# Shaping a minibinder for a CesT family protein

The target is a protein from Duganella that belongs to the Tir chaperone (CesT) family. Its binding site combines several loops, the exposed edge of a strand and a short stretch of helix. The binder is a helical miniprotein of 67 residues.

Target sequence: MNNYESLFYEILTLTRSEQLCWHQIGRKENAEIILNPHLVIRQFASDMRLEGNVLGLLLLERRHLYNEEDFFIEPLEERRAELLVLAEGELIASLTEMSVRLARMMELLDLAIDQSNRRLLVQPA

Starting binder: SEEEVLDLLAELAVEKLGGREFDSVEAWLDTIVTELFHAVQNEEGVPITPKKAKSVFTRYQKLVAAR

Here is the predicted structure of the unmutated complex.
Amino acid sequence: MNNYESLFYEILTLTRSEQLCWHQIGRKENAEIILNPHLVIRQFASDMRLEGNVLGLLLLERRHLYNEEDFFIEPLEERRAELLVLAEGELIASLTEMSVRLARMMELLDLAIDQSNRRLLVQPA
Amino acid sequence: SEEEVLDLLAELAVEKLGGREFDSVEAWLDTIVTELFHAVQNEEGVPITPKKAKSVFTRYQKLVAAR
């Protein structure tokens, strides 16, 4: 996990420059590696090459769990982002606001949403 | 080790939930446990999949039963 903070910022930088592109997939996809799949609002996929290997990237927009004082956590209208990194189909990292600044996680999510929306308006080549 | 992380998670979950019983792993995961999992994944570098979460839940149930 600690080794993945610099990878996150590389992903963010590449996303900002549109060298790494995100596309939306079904929100119920990949449920076998997601802890609370019913909380997923939207899901985005991408990939990147790192040292000759291909890393699979999943970016989740999910509802936030809340209200620790009552033991019963109810989803809030608040949304959060989670980045999953896969190597050879295996989940190797899960990054959240516990790993990097919330503002940067949400920036990545918002960029992916914007890119996916623009791709839905693809003009004929 | 991963086994030690899973044991730690179960113990912490018992503490956070006050030894409360749950009928399913899905209900259990809809508590503070998921935030706990995210925190421990970050600290220990061990990603927790639903399969591993079920293993933690089994350990949780044993700890609760032993109280």

On the target, one side of the site holds Leu35, Asn36, His38 and a loop around Leu65. The other holds Glu82, the strand from Leu91 to Ser94, and a loop through Thr96, Met98 and Ser99.

Every structure and change in binding described here is computed, not measured. Each round makes two swaps in the running best, which is replaced only when predicted binding is stronger.

## Helix 3 and its neighbours

Round 1 changes the binder's Asp30 to Asn and Asn42 to Val. Predicted binding is weaker. Asp30 had hydrogen bonded to the target's Asn36 and His38, and Asn42 to its Ser99 and Met98 backbone. The variant cannot be placed reliably. Valine's side chain cannot hydrogen bond and Asn30 lacks the negative charge, so either swap could be responsible.

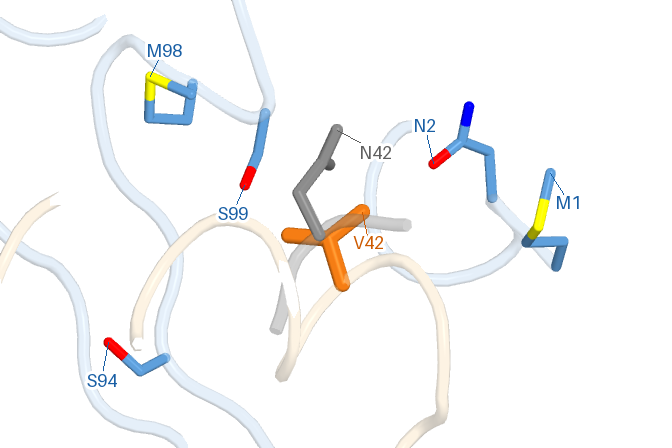
Asn42 to Val near Met98 and Ser99, with the old side chain gray, the new one orange and target residues blue. Dashes in these pictures mark polar contacts in a single prediction; the text goes by what most predictions agree on, which may be fewer bonds.

In round 2, the binder's His38 goes to Gln and Ile48 to Leu, and predicted binding is much weaker. The histidine had rested against the target's Thr96, while Ile48 only grazed its Leu35. No trustworthy complex emerges. Losing a flat ring may matter, as may the altered branching in the loop.

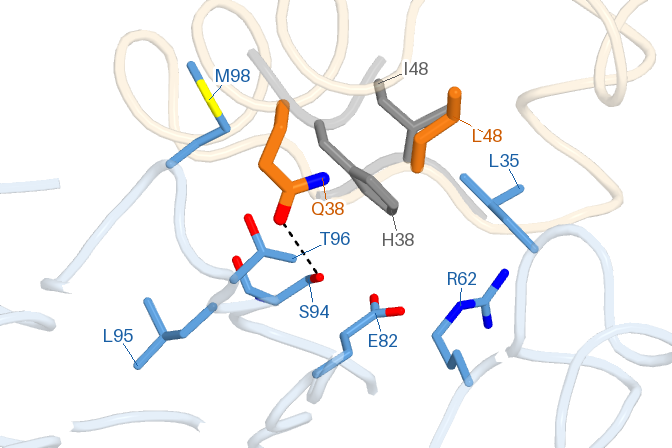
His38 to Gln and Ile48 to Leu, with the target's Leu35, Glu82 and Thr96.

Round 3 takes the binder's Glu35 to Gln and Ala39 to Leu. Predicted binding is essentially unchanged. Gln35 gains a hydrogen bond to the target's Leu65 backbone, while Leu39, like the alanine, only brushes its Met98. The extra bond brings no evident net benefit, and neither swap is kept.

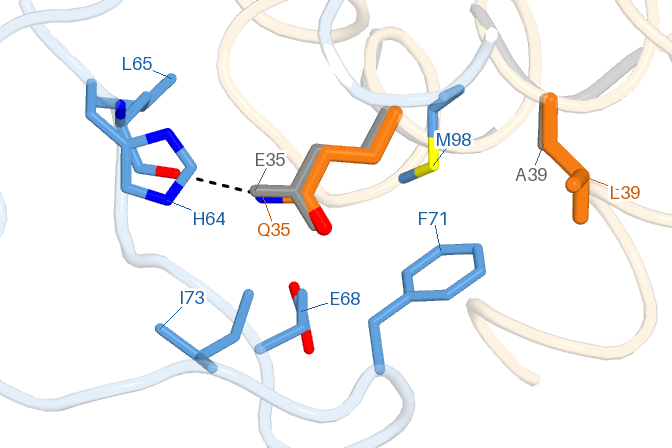
Glu35 to Gln and Ala39 to Leu, near the target's Leu65 and Met98.

Round 4 changes the binder's Glu26 to Asp and His38 to Phe. Predicted binding is stronger, and both swaps enter the running best. Position 26 has no lasting target contact before or after. Phe38 keeps the contact with the target's Thr96 and also reaches its Glu82. A larger, nonpolar ring plausibly covers this surface better, though it is not tested alone.

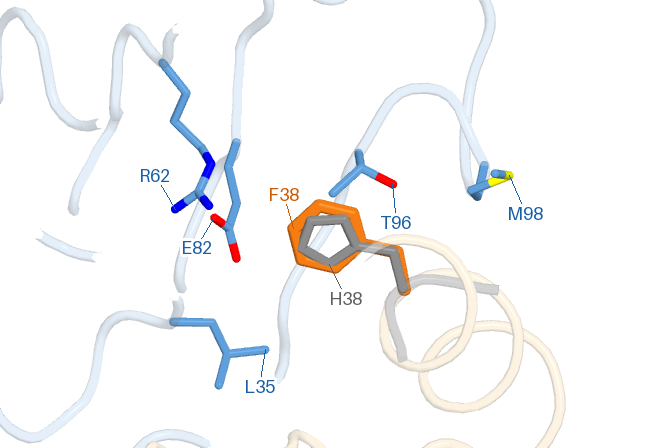
His38 to Phe beside the target's Glu82 and Thr96.

## Helix 2 and the loop after it

With the binder's Thr31 changed to Val and Thr34 to Gln in round 5, predicted binding is stronger. Thr34 had hydrogen bonded to the target's Asn36. The longer Gln34 instead lies against its Leu65 and bonds to that residue's backbone. Val31 gives up a faint contact with the target's Asn67. The binder also shifts, bringing its Asp30 against the target's Leu65 and its Val33 against Leu35 and Asn36. The gain may come from this whole reseating, and both swaps carry forward.

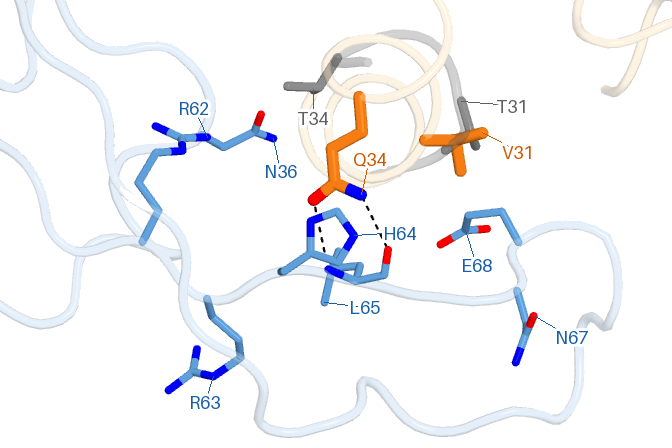
Thr34 to Gln and Thr31 to Val, with the target's Asn36, Leu65 and Asn67.

Round 6 swaps the binder's Leu29 to Met and Gln34 to Asn, leaving predicted binding far weaker. Asn34 keeps the hydrogen bond to the target's Leu65 but, one carbon shorter, no longer nestles against it. The binder's Asn42 also loses its packing with the target's Ser99. Yet Met29 adds contacts with the target's Leu35 and Asn36, and others appear elsewhere, so the contacts do not fully explain the drop.

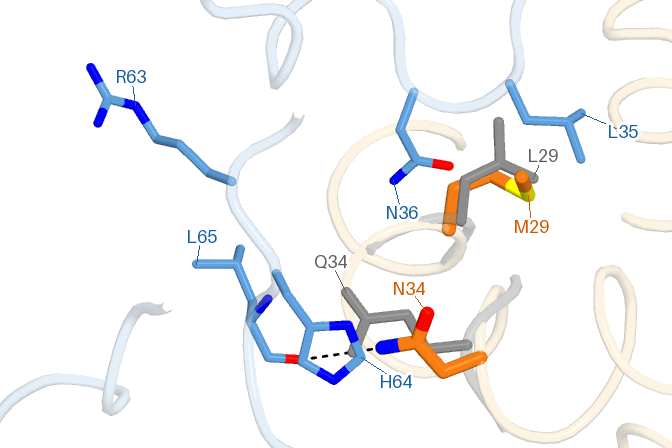
Gln34 to Asn and Leu29 to Met, near the target's Leu35, Asn36 and Leu65.

## The faces against Thr96 and Leu35 of the target

Round 7 changes the binder's Asp26 to Glu and Phe38 to Asp. Predicted binding is much weaker, with no dependable placement. Position 26 was marginal and merely regains its starting residue, so suspicion falls on Asp38. It removes the ring from the target's Thr96 and would put a negative charge near its Glu82.

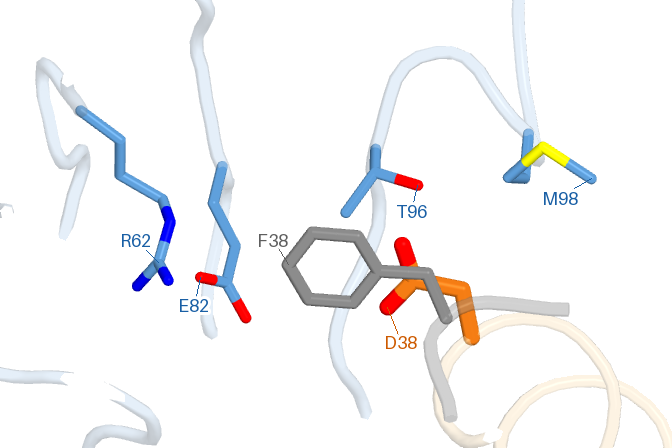
Phe38 to Asp, overlaid on the earlier pose by the target's Glu82 and Thr96.

In round 8, the binder's Phe37 becomes Lys and Ala53 becomes Leu. Predicted binding is again far weaker. Both old residues made only light contact with the target's Leu35, and the variant's position is uncertain. A charge near that greasy side chain, or extra bulk in helix 4, could disturb either the interface or the binder's fold.

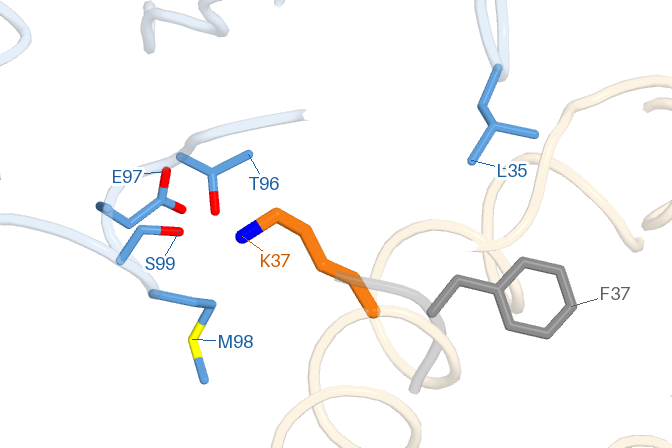
Phe37 to Lys, overlaid on the earlier pose near the target's Leu35 and Met98.

Round 9 takes the binder's Val33 to Pro and Ile48 to Leu, and predicted binding weakens sharply. Val33 had sat against the target's Leu35 and Asn36, whereas Pro33 only skims its Asn67. Leu48 stays peripheral. The binder moves, and its Leu29 and Asp30 lose their hydrogen bonds to the target's Asn36. Proline has no backbone NH and may distort the end of helix 2, although Leu48 also featured in an earlier loss.

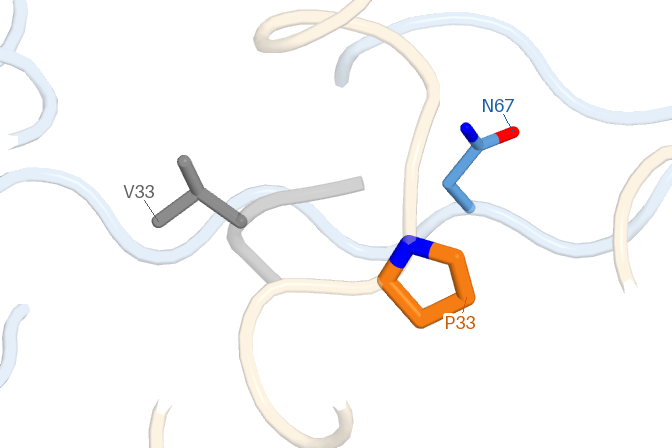
Val33 to Pro near the target's Asn67, with the old binder superposed on the new pose.

## The strand edge and the target's Asn36 patch

Round 10 changes the binder's Arg20 to Tyr and Pro47 to Asn. Predicted binding is much weaker. Pro47 had lain along the target's Leu91, Ile92 and Ala93. Asn47 bonds to the backbone of Leu91 and Ile92 but fits snugly only against Leu91, and the binder's Gln41 loses its bond to the target's Ser94. Tyr20 finds the target's Phe72, where arginine had no stable partner. The new contacts may not repay the loss of proline's compact, rigid fit.

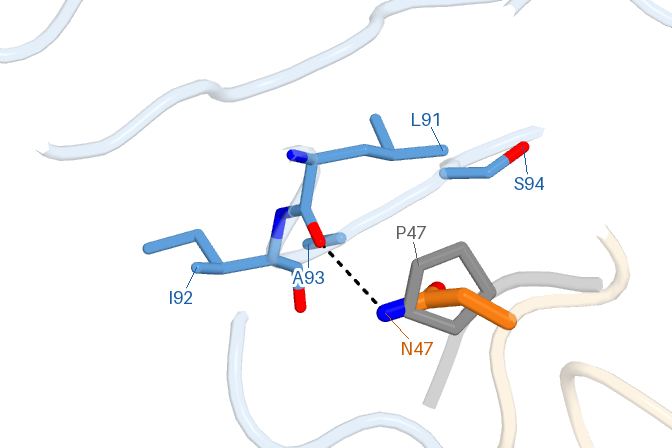
Pro47 to Asn along the target's Leu91 to Ser94.

For round 11, the binder's Gln41 goes to Asn and Pro47 to Trp. The result is far weaker predicted binding, with no convincing arrangement of the pair. The shorter Asn41 may not reach the target's Ser94, and tryptophan may be too large for proline's place on the strand.

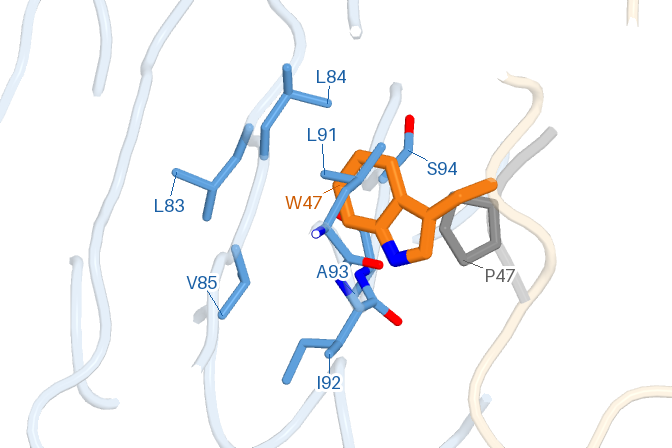
Pro47 to Trp, overlaid on the earlier pose along the target's Leu91 to Ser94.

Round 12 swaps the binder's Leu29 to Tyr and Asp30 to Phe. Predicted binding is much weaker, and the placement is unreliable. Leu29 had bonded to the target's Asn36 through its backbone, and Asp30 to the target's Asn36 and His38. Phenylalanine cannot replace aspartate's bonds, and adjacent rings may crowd this polar patch.

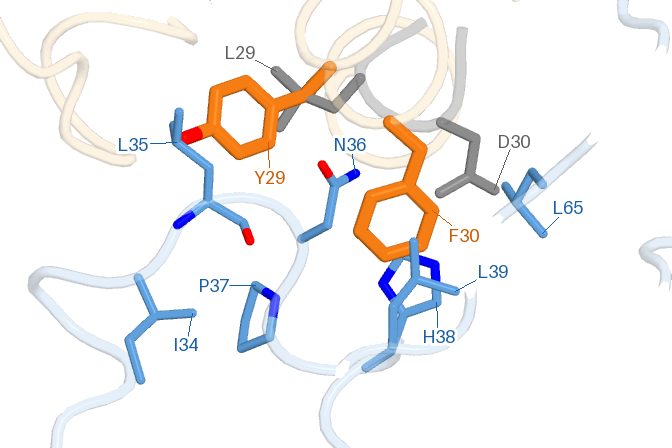
Asp30 to Phe and Leu29 to Tyr, overlaid on the earlier pose near the target's Asn36 and His38.

In round 13, the binder's Gln34 becomes Met and Pro47 becomes Phe, and predicted binding falls steeply. No clear binding mode remains. Methionine has roughly glutamine's length but lacks the amide that bonded to the target's Leu65 backbone, while Phe47 brings another bulky ring to the strand. Either could be costly.

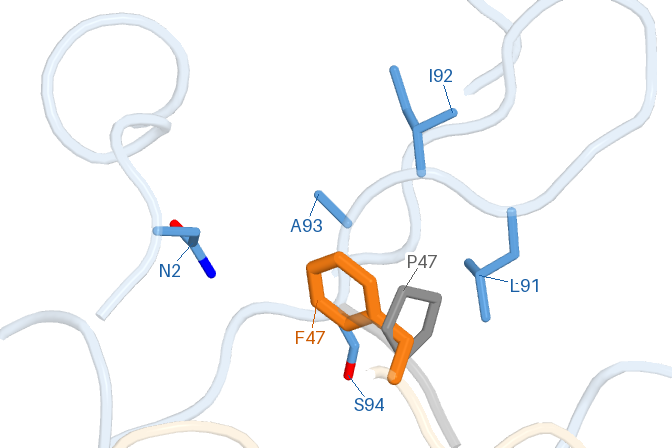
Pro47 to Phe by the target's Leu91, Ile92 and Ala93.

## Around the target's Ser94 and Ser99

Round 14 changes the binder's Arg20 to Asp and Asn42 to Glu. Predicted binding is far weaker, and the complex is poorly defined. Arg20 had no persistent contact, but Asn42 had bonded to the target's Ser99 and Met98 backbone. Glutamate is longer and cannot donate a hydrogen bond. The added negative charge may also suit this acidic target badly.

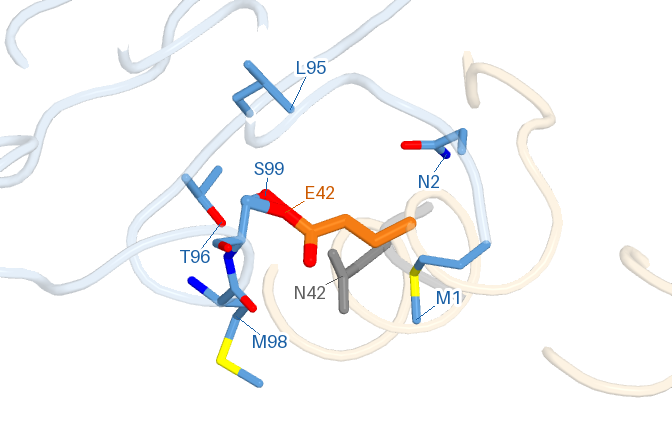
Asn42 to Glu near the target's Met98 and Ser99.

Round 15 takes the binder's Val31 to Arg and Gln41 to Leu, giving much weaker predicted binding. Val31 had no regular partner, while Gln41 bonded to the target's Ser94, which leucine's side chain cannot do. That loss is a plausible cause, but without a credible structure Arg31 cannot be cleared.

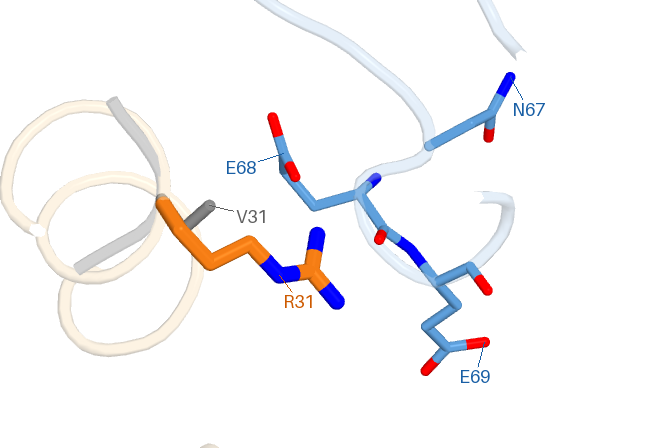
Val31 to Arg, overlaid on the earlier pose near the target's Asn67, Glu68 and Glu69.

With the binder's Asn42 changed to Asp and Pro47 to Tyr in round 16, predicted binding is far weaker. Here too the docking is uncertain. Aspartate matches asparagine's shape but lacks its donor group, which may matter at the target's Met98 and Ser99. Tyr47 repeats the pairing of a large ring with the strand edge.

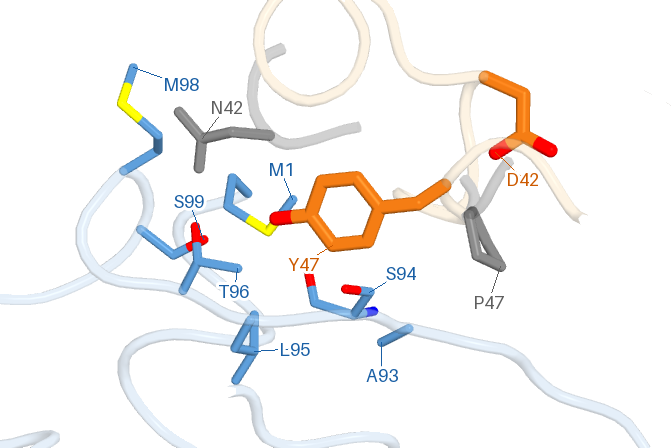
Pro47 to Tyr and Asn42 to Asp, overlaid on the earlier pose near the target's Ala93, Met98 and Ser99.

Round 17 swaps the binder's Gln34 to Tyr and Asn42 to Arg. Predicted binding weakens greatly. Tyr34 leaves the target's Leu65 for its His64 and Glu97, and Arg42 retains only packing with its Met98. Both positions lose their hydrogen bonds, and the binder's Leu29 and Val33 let go of the target's Asn36. Larger side chains seem to disrupt the fit.

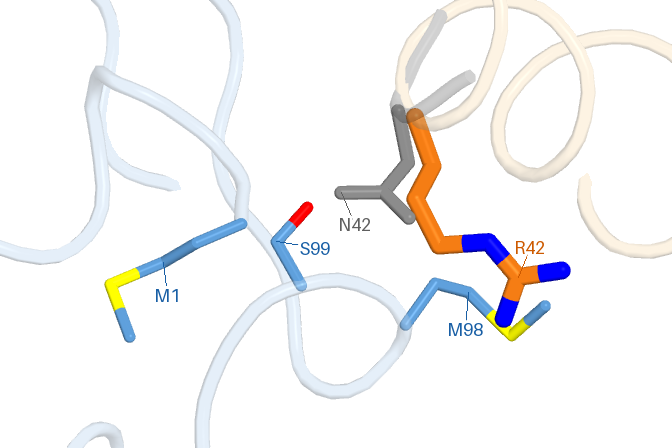
Asn42 to Arg with the target's Met1, Met98 and Ser99.

In round 18, the binder's Val31 returns to Thr and Asn42 goes to Gln. Predicted binding is much weaker. Position 31 stays clear of the target. Gln42 keeps the bond to the target's Ser99 but loses the Met98 backbone bond and the Met1 contact, and the binder's Pro50 leaves the target's Leu35. An extra carbon may misplace the amide, though Thr31 could also contribute by favoring the helix less in this setting.

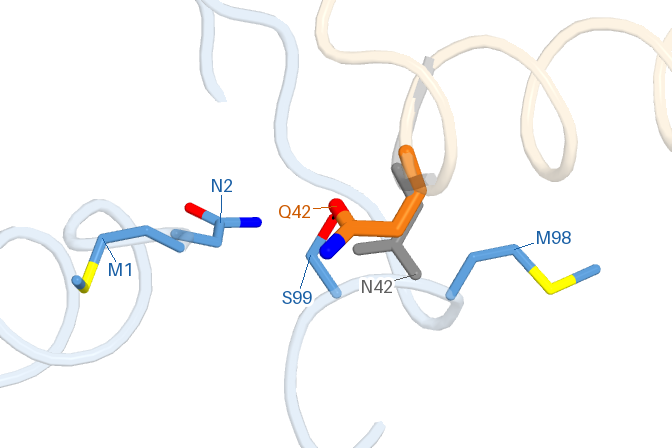
Asn42 to Gln beside the target's Met98 and Ser99.

## The far side of helix 2

Round 19 changes the binder's Trp28 to Phe and Ile32 to Val. Predicted binding is stronger, and both are kept. Neither position holds a target contact before or after. The binder's Ile48 now settles against the target's Leu35, while its Pro50 leaves that residue and its Leu29 and Asp30 lose their bonds to the target's Asn36. These contacts do not explain the gain, which may reflect repacking within the binder.

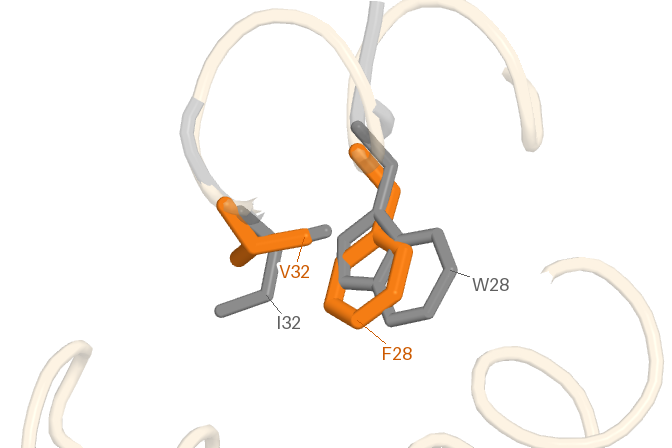
Trp28 to Phe and Ile32 to Val, with no target residue close enough to draw.

## What this target wants

The best design overall comes from round 19, with far stronger predicted binding than the start and a confidently modelled interface. It carries Glu26 to Asp, Trp28 to Phe, Thr31 to Val, Ile32 to Val, Thr34 to Gln and His38 to Phe.

Final binder: SEEEVLDLLAELAVEKLGGREFDSVDAFLDVVVQELFFAVQNEEGVPITPKKAKSVFTRYQKLVAAR

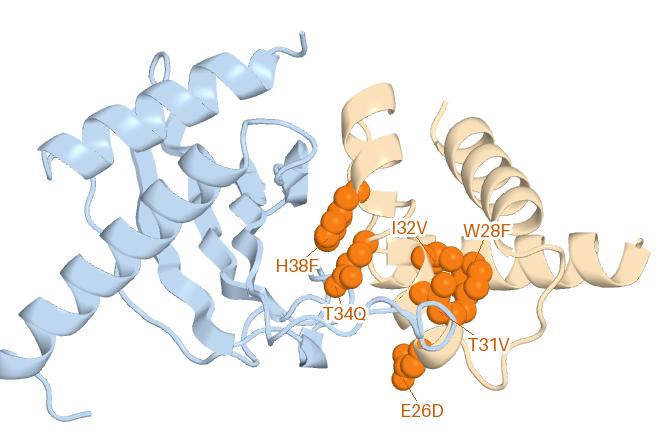
The final complex, with the target pale blue, the binder pale orange and the changed side chains as orange spheres.

Because swaps came in pairs, each preference is an inference. The predictions favor neutral amides of the right length on the binder: Gln34 for the target's Leu65 backbone, Gln41 for its Ser94, and Asn42 for its Met98 backbone, Ser99 and Asn2. The binder's Asp30 bonds to the target's His38, and its Arg20 ends up in a salt bridge with the target's Glu68.

For packing, they favor an aromatic Phe38 over the target's Glu82 and Thr96, a compact Pro47 along its Leu91 to Ala93, and the nonpolar Val33 and Ile48 against its Leu35. The binder's Pro50 covers the target's Glu32 to Ile34.

On the binder, the predictions argue against charge at 38 or 42, large rings at 29, 30, 34 or 47, proline at 33, and lengthening or shortening those amides, even by one carbon.